The starting design is a 124-residue nanobody that sits against an ArgP/LysG family DNA-binding transcriptional regulator from Acinetobacter sp. SwsAc6, holding on mainly through its CDR2 and CDR3 loops.

The target sequence: MYTELFTPSFYTVNIATNADSLATWLLPSIKPCLTQHKIIAHFHVDDQSETHLLMQTGLVNASISAEPRAMQGCIAQPLGEMRYRLVANPEFVNTWFSQGLTREALTHAPAIIYNNKDQLHSNLLLQHFGLSPACYPHHVIPSSSAFAEAIFMGLGFGLVPDHQIEQRLKTGQLIDLMPKLNIEITLYWHHWKQQALALDQLTQHLLQHASENMNGAIK

The starting nanobody: QVQLQESGGGLVQAGGSLRLSCAASGRTSSLVAMGWFRQAPGKEREFVAAIDLKLGSTYDADSVKGRFAISRDNAKNTVYLQMNSLKPEDTAVYYCAAAVKYSSPVTEENYAYWGQGTQVTVSS

Co-folded model of the target and the binder:
Amino acid sequence: MYTELFTPSFYTVNIATNADSLATWLLPSIKPCLTQHKIIAHFHVDDQSETHLLMQTGLVNASISAEPRAMQGCIAQPLGEMRYRLVANPEFVNTWFSQGLTREALTHAPAIIYNNKDQLHSNLLLQHFGLSPACYPHHVIPSSSAFAEAIFMGLGFGLVPDHQIEQRLKTGQLIDLMPKLNIEITLYWHHWKQQALALDQLTQHLLQHASENMNGAIK
Amino acid sequence: QVQLQESGGGLVQAGGSLRLSCAASGRTSSLVAMGWFRQAPGKEREFVAAIDLKLGSTYDADSVKGRFAISRDNAKNTVYLQMNSLKPEDTAVYYCAAAVKYSSPVTEENYAYWGQGTQVTVSS
Repeated sequence: MYTELFTPSFYTVNIATNADSLATWLLPSIKPCLTQHKIIAHFHVDDQSETHLLMQTGLVNASISAEPRAMQGCIAQPLGEMRYRLVANPEFVNTWFSQGLTREALTHAPAIIYNNKDQLHSNLLLQHFGLSPACYPHHVIPSSSAFAEAIFMGLGFGLVPDHQIEQRLKTGQLIDLMPKLNIEITLYWHHWKQQALALDQLTQHLLQHASENMNGAIK
Repeated sequence: QVQLQESGGGLVQAGGSLRLSCAASGRTSSLVAMGWFRQAPGKEREFVAAIDLKLGSTYDADSVKGRFAISRDNAKNTVYLQMNSLKPEDTAVYYCAAAVKYSSPVTEENYAYWGQGTQVTVSS
């Protein structure tokens, strides 16, 4: 005898995101909404300057991107700003930056970057020191948690979100190399103008709560 | 090789302000940080604030955050502690300290040089 099974009513959404958002503010921000409305999330990780391009392929329903302009048929709405600090552990600073953060020291001290598309670090060094990536040694570590751990253990210096380092900065376990400079990226939620109810619910929730999880506790 | 001289302590009413100074002399080029600790009667010495002399980062204990500000005079190897909104609980001997290697600024063992201390008394 065939018995009809009760099927749970979950709606699956595909979301493109940068690794740092997924590792820090994103999941806490959306958990209540995913739970309440029975939404399953499939995340696709790429660089924050390019995640919106995954919308074009149909791979994702929405994206978190640094791009402020929506493509045709989409809306892009600001979520808030992620803050970063250029940091190193004390032993790394004693070895490489004992005389300050100089152009000369930066050509020798190993940097850590997320991937070859990581413009945040390269733009910082180009803008403030005139150094292109060819001018300095760098590790490429394409994982938010492994990136941060490599800096904590003294493998190099790099840009880390405030969420991951607040306590270590406070206790001096990490040294802020440019304390007078604010390093922020504005993130935008990209979605189709016409979207399923589950995505509308997620969109409204995210627009209401993302900023407080991104910025409100960090200082 | 480094001598630290505190000044600016004294008696002040609750809610008032004081500015402590610490002048470093001797072989000061080796210093990477300077800071302030305090010791109230019957208590252990505790961290107050520190400043990175090369990079400019500042550090504050939670008990003084928003009320005290550490700063420096780049030309003179002198650091200042501006103390505002003083409370009777801030009554202590305040010590200046200096470090020659980067390490945790809150750990007194990481400081190689110490001043004699200056008394701050906050009356209610």

Residues are numbered straight along each chain, without an antibody numbering scheme. In the binder's CDR2, Leu55 rests on the target's Gly100 and Leu177, while Ser57 hydrogen-bonds to the backbone of Asp176 and lies against Pro179. In CDR3, Tyr102 meets the target's Pro90, Val93, Asn94 and Ile175, and Ser104 and Pro105 sit by Thr171. The binder's framework adds a salt bridge from Asp62 to the target's Lys170.

Nothing here is measured in a lab: every structure and every outcome comes from computation. Each step alters the current lead, the best design up to that point, and is compared with it.

Does S57T+Y59A compromise binding relative to the starting design? Both positions are in CDR2, where Ser57 holds the target's Asp176 backbone and Tyr59 grazes the stretch from Leu169 to Ile175. Yes, the prediction is that it does. The variant has no reliable pose, so there are no new contacts to read. A branched threonine may crowd the site, or alanine may remove useful cover, but the two effects can't be separated.

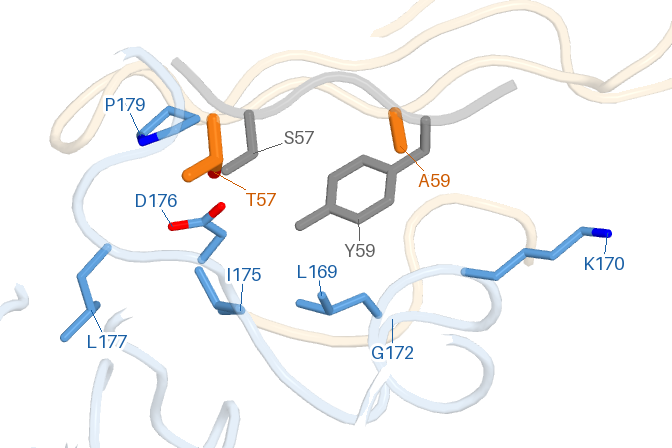
S57T+Y59A near the target's Leu169, Lys170, Ile175, Asp176 and Pro179, with old side chains in gray, new ones in orange and target residues in blue. Throughout, dashed lines are the polar contacts of just the one model drawn; the text follows the consensus of the predictions, so the two can differ.

Does the Y102L+V106T variant enhance binding? In CDR3, Tyr102 lies against the target's Pro90, Val93, Asn94 and Ile175, with a hydrogen bond from its own backbone to Asn94, while Val106 only brushes Lys170 and Thr171. No, predicted binding falls, and the placement of the nanobody is again uncertain. Losing the broad aromatic ring is a plausible cause, though V106T may share the blame.

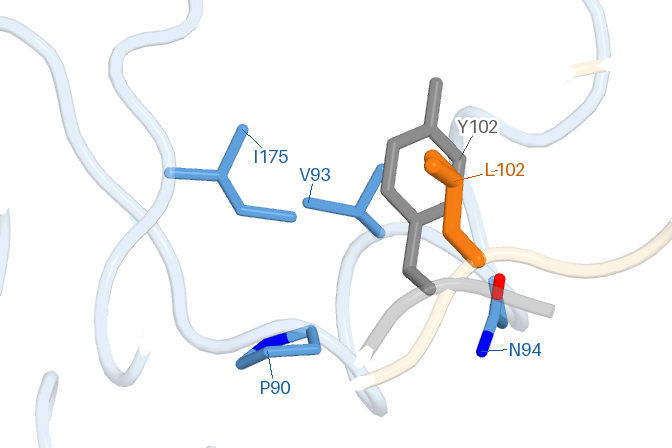
Y102L with the target's Pro90, Val93, Asn94 and Ile175.

Lys54 in CDR2 sits at the edge of the target's Ser98, Gln99 and Gly100. Would K54R make a stronger or a weaker binder? Weaker, by prediction, with no dependable pose. Arginine keeps the positive charge and lysine was making little contact, so the contacts offer no explanation.

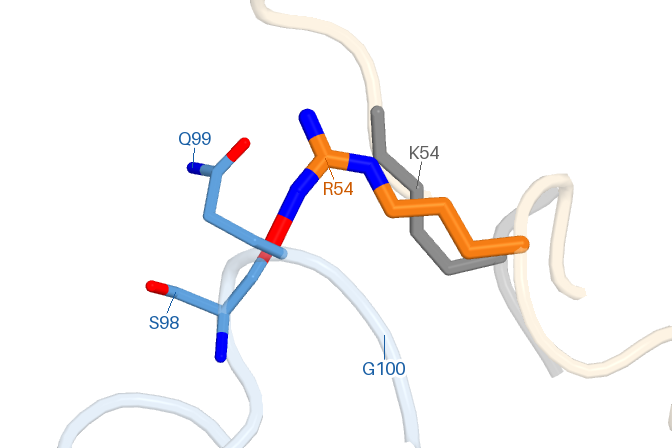
K54R beside the target's Ser98, Gln99 and Gly100.

Is S30T worth making, at a CDR1 serine that has no consistent contact with the target? Not for binding, which is expected to stay about the same. Threonine doesn't engage the target either, so its extra methyl group probably has nothing to act on. The starting design remains the current lead.

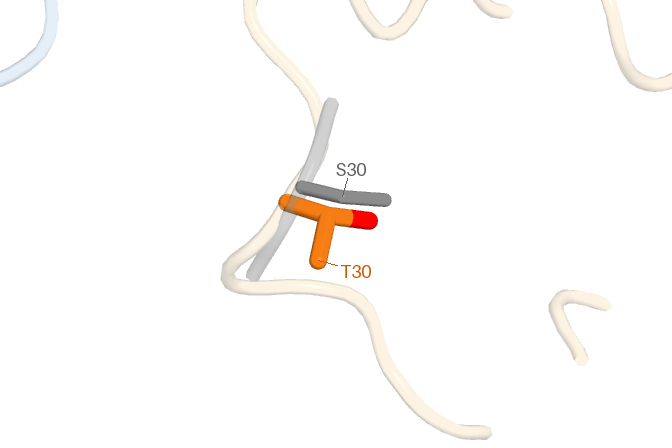
S30T, with no target residue close enough to be drawn.

Does Y102N compromise binding? This step changes only the tyrosine that spans the target's Pro90, Val93, Asn94 and Ile175. Yes, binding is predicted to suffer, and no convincing pose emerges. A short, polar asparagine is presumably a poor cover for this largely nonpolar patch.

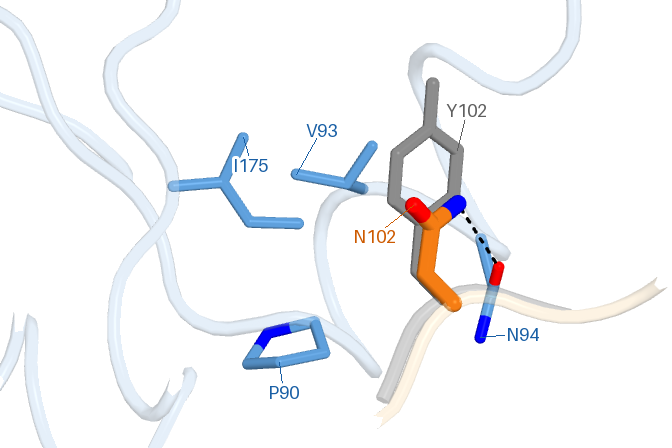
Y102N with the target's Pro90, Val93, Asn94 and Ile175.

Does L55F, at the CDR2 leucine resting on the target's Gly100 and Leu177, enhance binding? Yes, the predicted gain is large. Phenylalanine keeps both partners and also reaches Val93, Leu101 and Ile175. The larger ring seems to fill a hydrophobic hollow that leucine only partly occupied. The gain comes even though the binder's Ser57 and Ser104 lose their hydrogen bonds to the target backbone. This variant becomes the current lead.

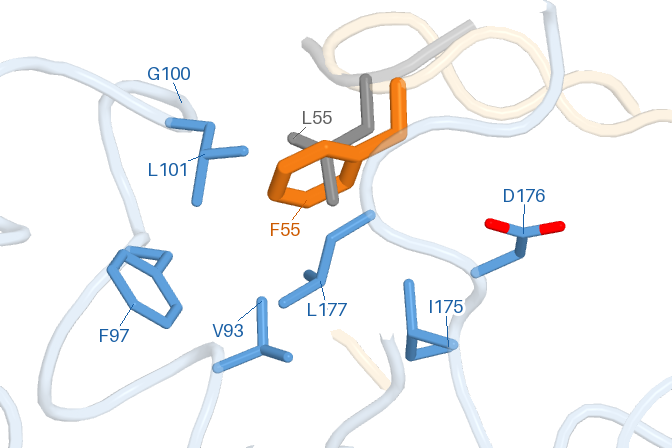
L55F among the target's Val93, Phe97, Gly100, Leu101, Ile175 and Leu177.

Tyr59 in CDR2 lightly touches the target's Leu169, Lys170, Gly172 and Ile175. With Y59N, would you call the binder stronger or weaker? Weaker is the computed answer. Yet asparagine hydrogen-bonds to the backbone of Leu169 and Lys170, the binder's Ser104 recovers its bond to Thr171, and Ser57 and Pro105 gain packing. The contacts don't account for the loss, although polar groups must shed water to pair up, so new hydrogen bonds need not bring a net benefit.

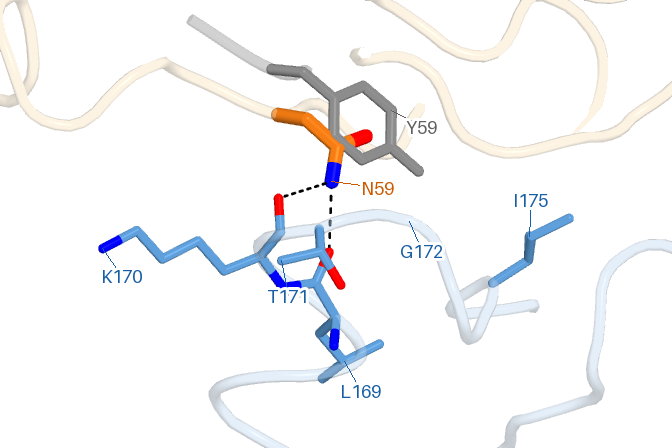
Y59N alongside the target's Leu169, Lys170, Gly172 and Ile175.

What about Y102W, a larger ring in place of the tyrosine on the target's Pro90, Val93, Asn94 and Ile175: is it worth it? Probably not, as binding is predicted to fall sharply. Tryptophan keeps the backbone hydrogen bond and most of the packing but loses Val93, and the return of the Ser57 and Ser104 hydrogen bonds on the binder doesn't compensate. Taken with leucine and asparagine, this suggests a site that suits tyrosine's particular size and shape.

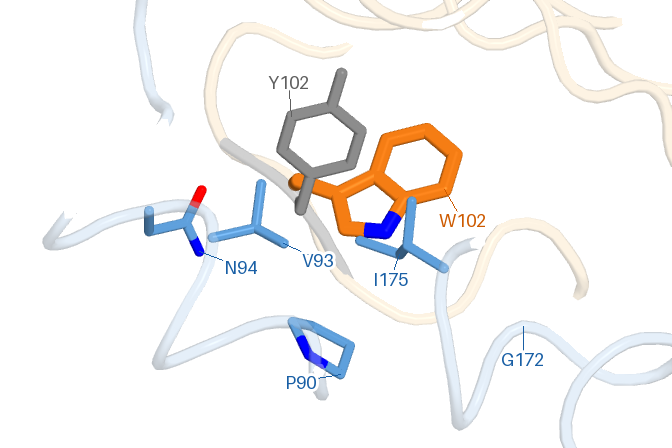
Y102W with the target's Pro90, Val93, Asn94 and Ile175.

Does D52Y compromise binding, given that Asp52 in CDR2 only skims the target's Ile175? No, it is a predicted improvement. Tyrosine settles against Ile175, the binder's Lys54 now packs against Gln99 and Gly100, and Ser57 regains its bond to the Asp176 backbone. An aromatic ring is likely a better neighbor for isoleucine than a charged carboxylate is. D52Y joins L55F in the current lead.

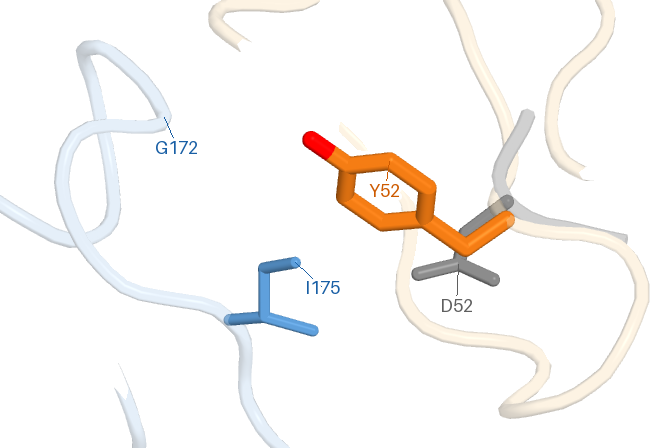
D52Y next to the target's Gly172 and Ile175.

Does the K54R+A99L variant enhance binding? Lys54 now lies on the target's Gln99 and Gly100, while the binder's own Ala99, in CDR3, makes no lasting contact. Yes, modelled binding improves. Arginine keeps the packing and hydrogen-bonds to both the backbone and the side chain of Gln99. Leu99 stays off the target, and the binder's Ser104 replaces Pro105 against Gly172.

K54R alone fared worse in the starting design, so perhaps Phe55 and Tyr52 now hold the loop where arginine can use its hydrogen-bonding groups. Leu99 could also be helping from within the nanobody, and neither substitution can claim the credit alone. Both are carried forward.

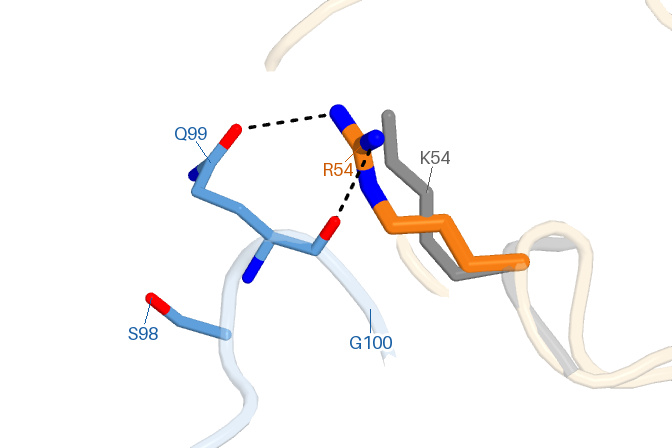
K54R against the target's Ser98, Gln99 and Gly100.

Would G56V, at a CDR2 glycine just within reach of the target's Pro179, give a stronger or a weaker binder? The prediction says weaker. Valine makes no more of Pro179 than glycine did, although the binder's Tyr59 and Pro105 pick up packing on Leu169 and Gly172. Glycine allows backbone angles that valine resists, so the cost may be strain in the loop next to Phe55.

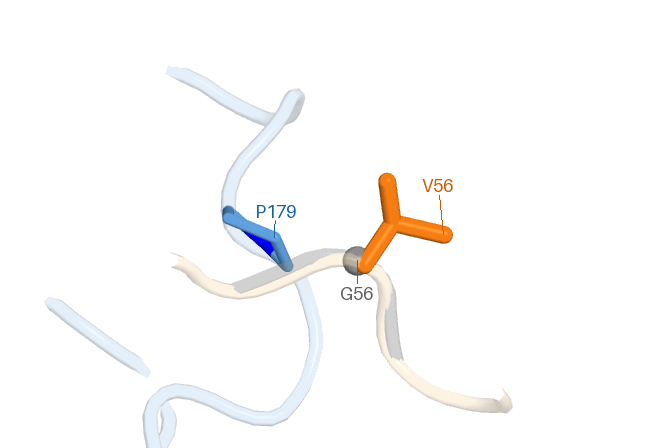
G56V near the target's Pro179.

Ser57 hydrogen-bonds to the backbone of the target's Asp176 and nestles against that residue and Pro179. Is S57R worth making? Probably not, since a large drop in binding is predicted. Arginine keeps the packing and forms a salt bridge with Asp176, but the backbone hydrogen bond goes, as does one from the binder's Tyr59 to the Leu174 backbone. New packing by the binder's Tyr59 and Lys101 doesn't make up the difference. The likely lesson is that a small side chain fitting close to the target's backbone is worth more here than a charge pair.

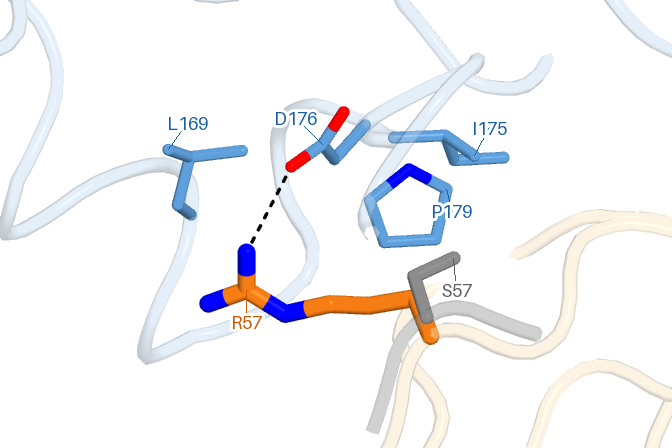
S57R with the target's Leu169, Ile175, Asp176 and Pro179.

Does Y52R+S103I compromise binding? Tyr52 leans on the target's Ile175, and Ser103 in CDR3 makes only glancing contact with Pro90. Yes, computed binding declines. Arginine still touches Ile175, and isoleucine gets no better hold on Pro90. The binder's Tyr102 gains a hydrogen bond to the Ser98 backbone, but Tyr59 loses its bond to Leu174 and Ser104 leaves Gly172. Putting a charge back beside Ile175 may be the problem, though S103I can't be ruled out.

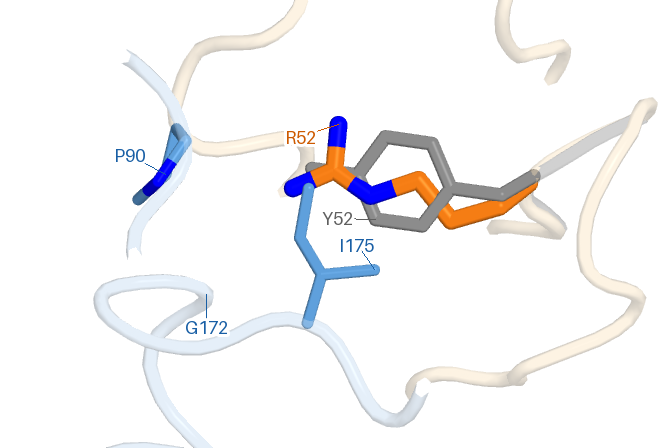
Y52R near the target's Pro90, Gly172 and Ile175.

Does the F55Q+S57M variant enhance binding? Phe55 is surrounded by the target's Val93, Phe97, Gly100, Leu101, Ile175 and Leu177, and Ser57 sits on Asp176 and Pro179. No, it greatly reduces predicted binding. Glutamine keeps only Ile175, while methionine lies on Leu169, Ile175 and Asp176 without serine's hydrogen bond. The binder also loses the Arg54 bond to the Gln99 side chain, the Tyr59 bond to Leu174 and the Asp62 salt bridge. Emptying the hydrophobic hollow and enlarging position 57 probably both hurt.

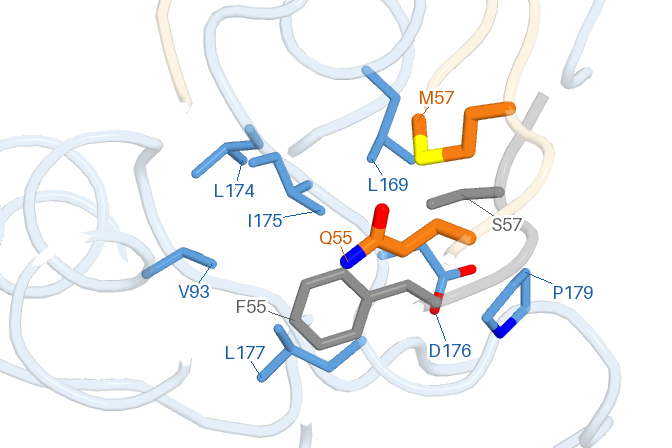
F55Q+S57M among the target's Val93, Leu169, Ile175, Asp176, Leu177 and Pro179.

The best design overall is therefore D52Y+K54R+L55F+A99L. It is predicted to bind far better than the start, with a confidently modelled interface.

Its sequence: QVQLQESGGGLVQAGGSLRLSCAASGRTSSLVAMGWFRQAPGKEREFVAAIYLRFGSTYDADSVKGRFAISRDNAKNTVYLQMNSLKPEDTAVYYCAALVKYSSPVTEENYAYWGQGTQVTVSS

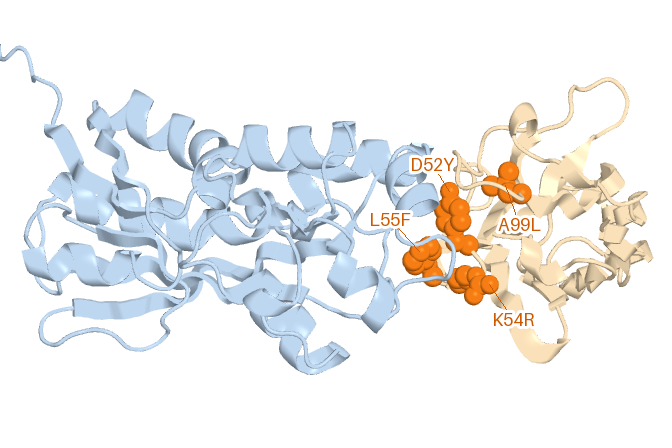
The whole final complex, with the target in pale blue, the binder in pale orange and the side chains that differ from the start as orange spheres.

For this target, the predictions favor aromatic side chains gathered around its Ile175. On the binder, that means phenylalanine at 55 to fill the hollow lined by Val93, Phe97, Leu101 and Leu177, tyrosine at 52 against Ile175 itself, and tyrosine at 102 across the helix carrying Pro90, Val93 and Asn94.

Around that core they favor polar contacts that fit closely: Ser57 to the target's Asp176 backbone, Tyr59 to the Leu174 backbone, Ser104 to the Thr171 backbone and Asp62 to Lys170. Arginine at 54 reaches the target's Gln99, but is favored only in the company of Tyr52, Phe55 and Leu99.

They argue against replacing the binder's Tyr102 or shrinking Tyr59, against adding bulk at 56 or 57, and, less directly, against a charge at 52 or a polar side chain at 55. An extra hydrogen bond or salt bridge is not enough on its own to improve predicted binding here.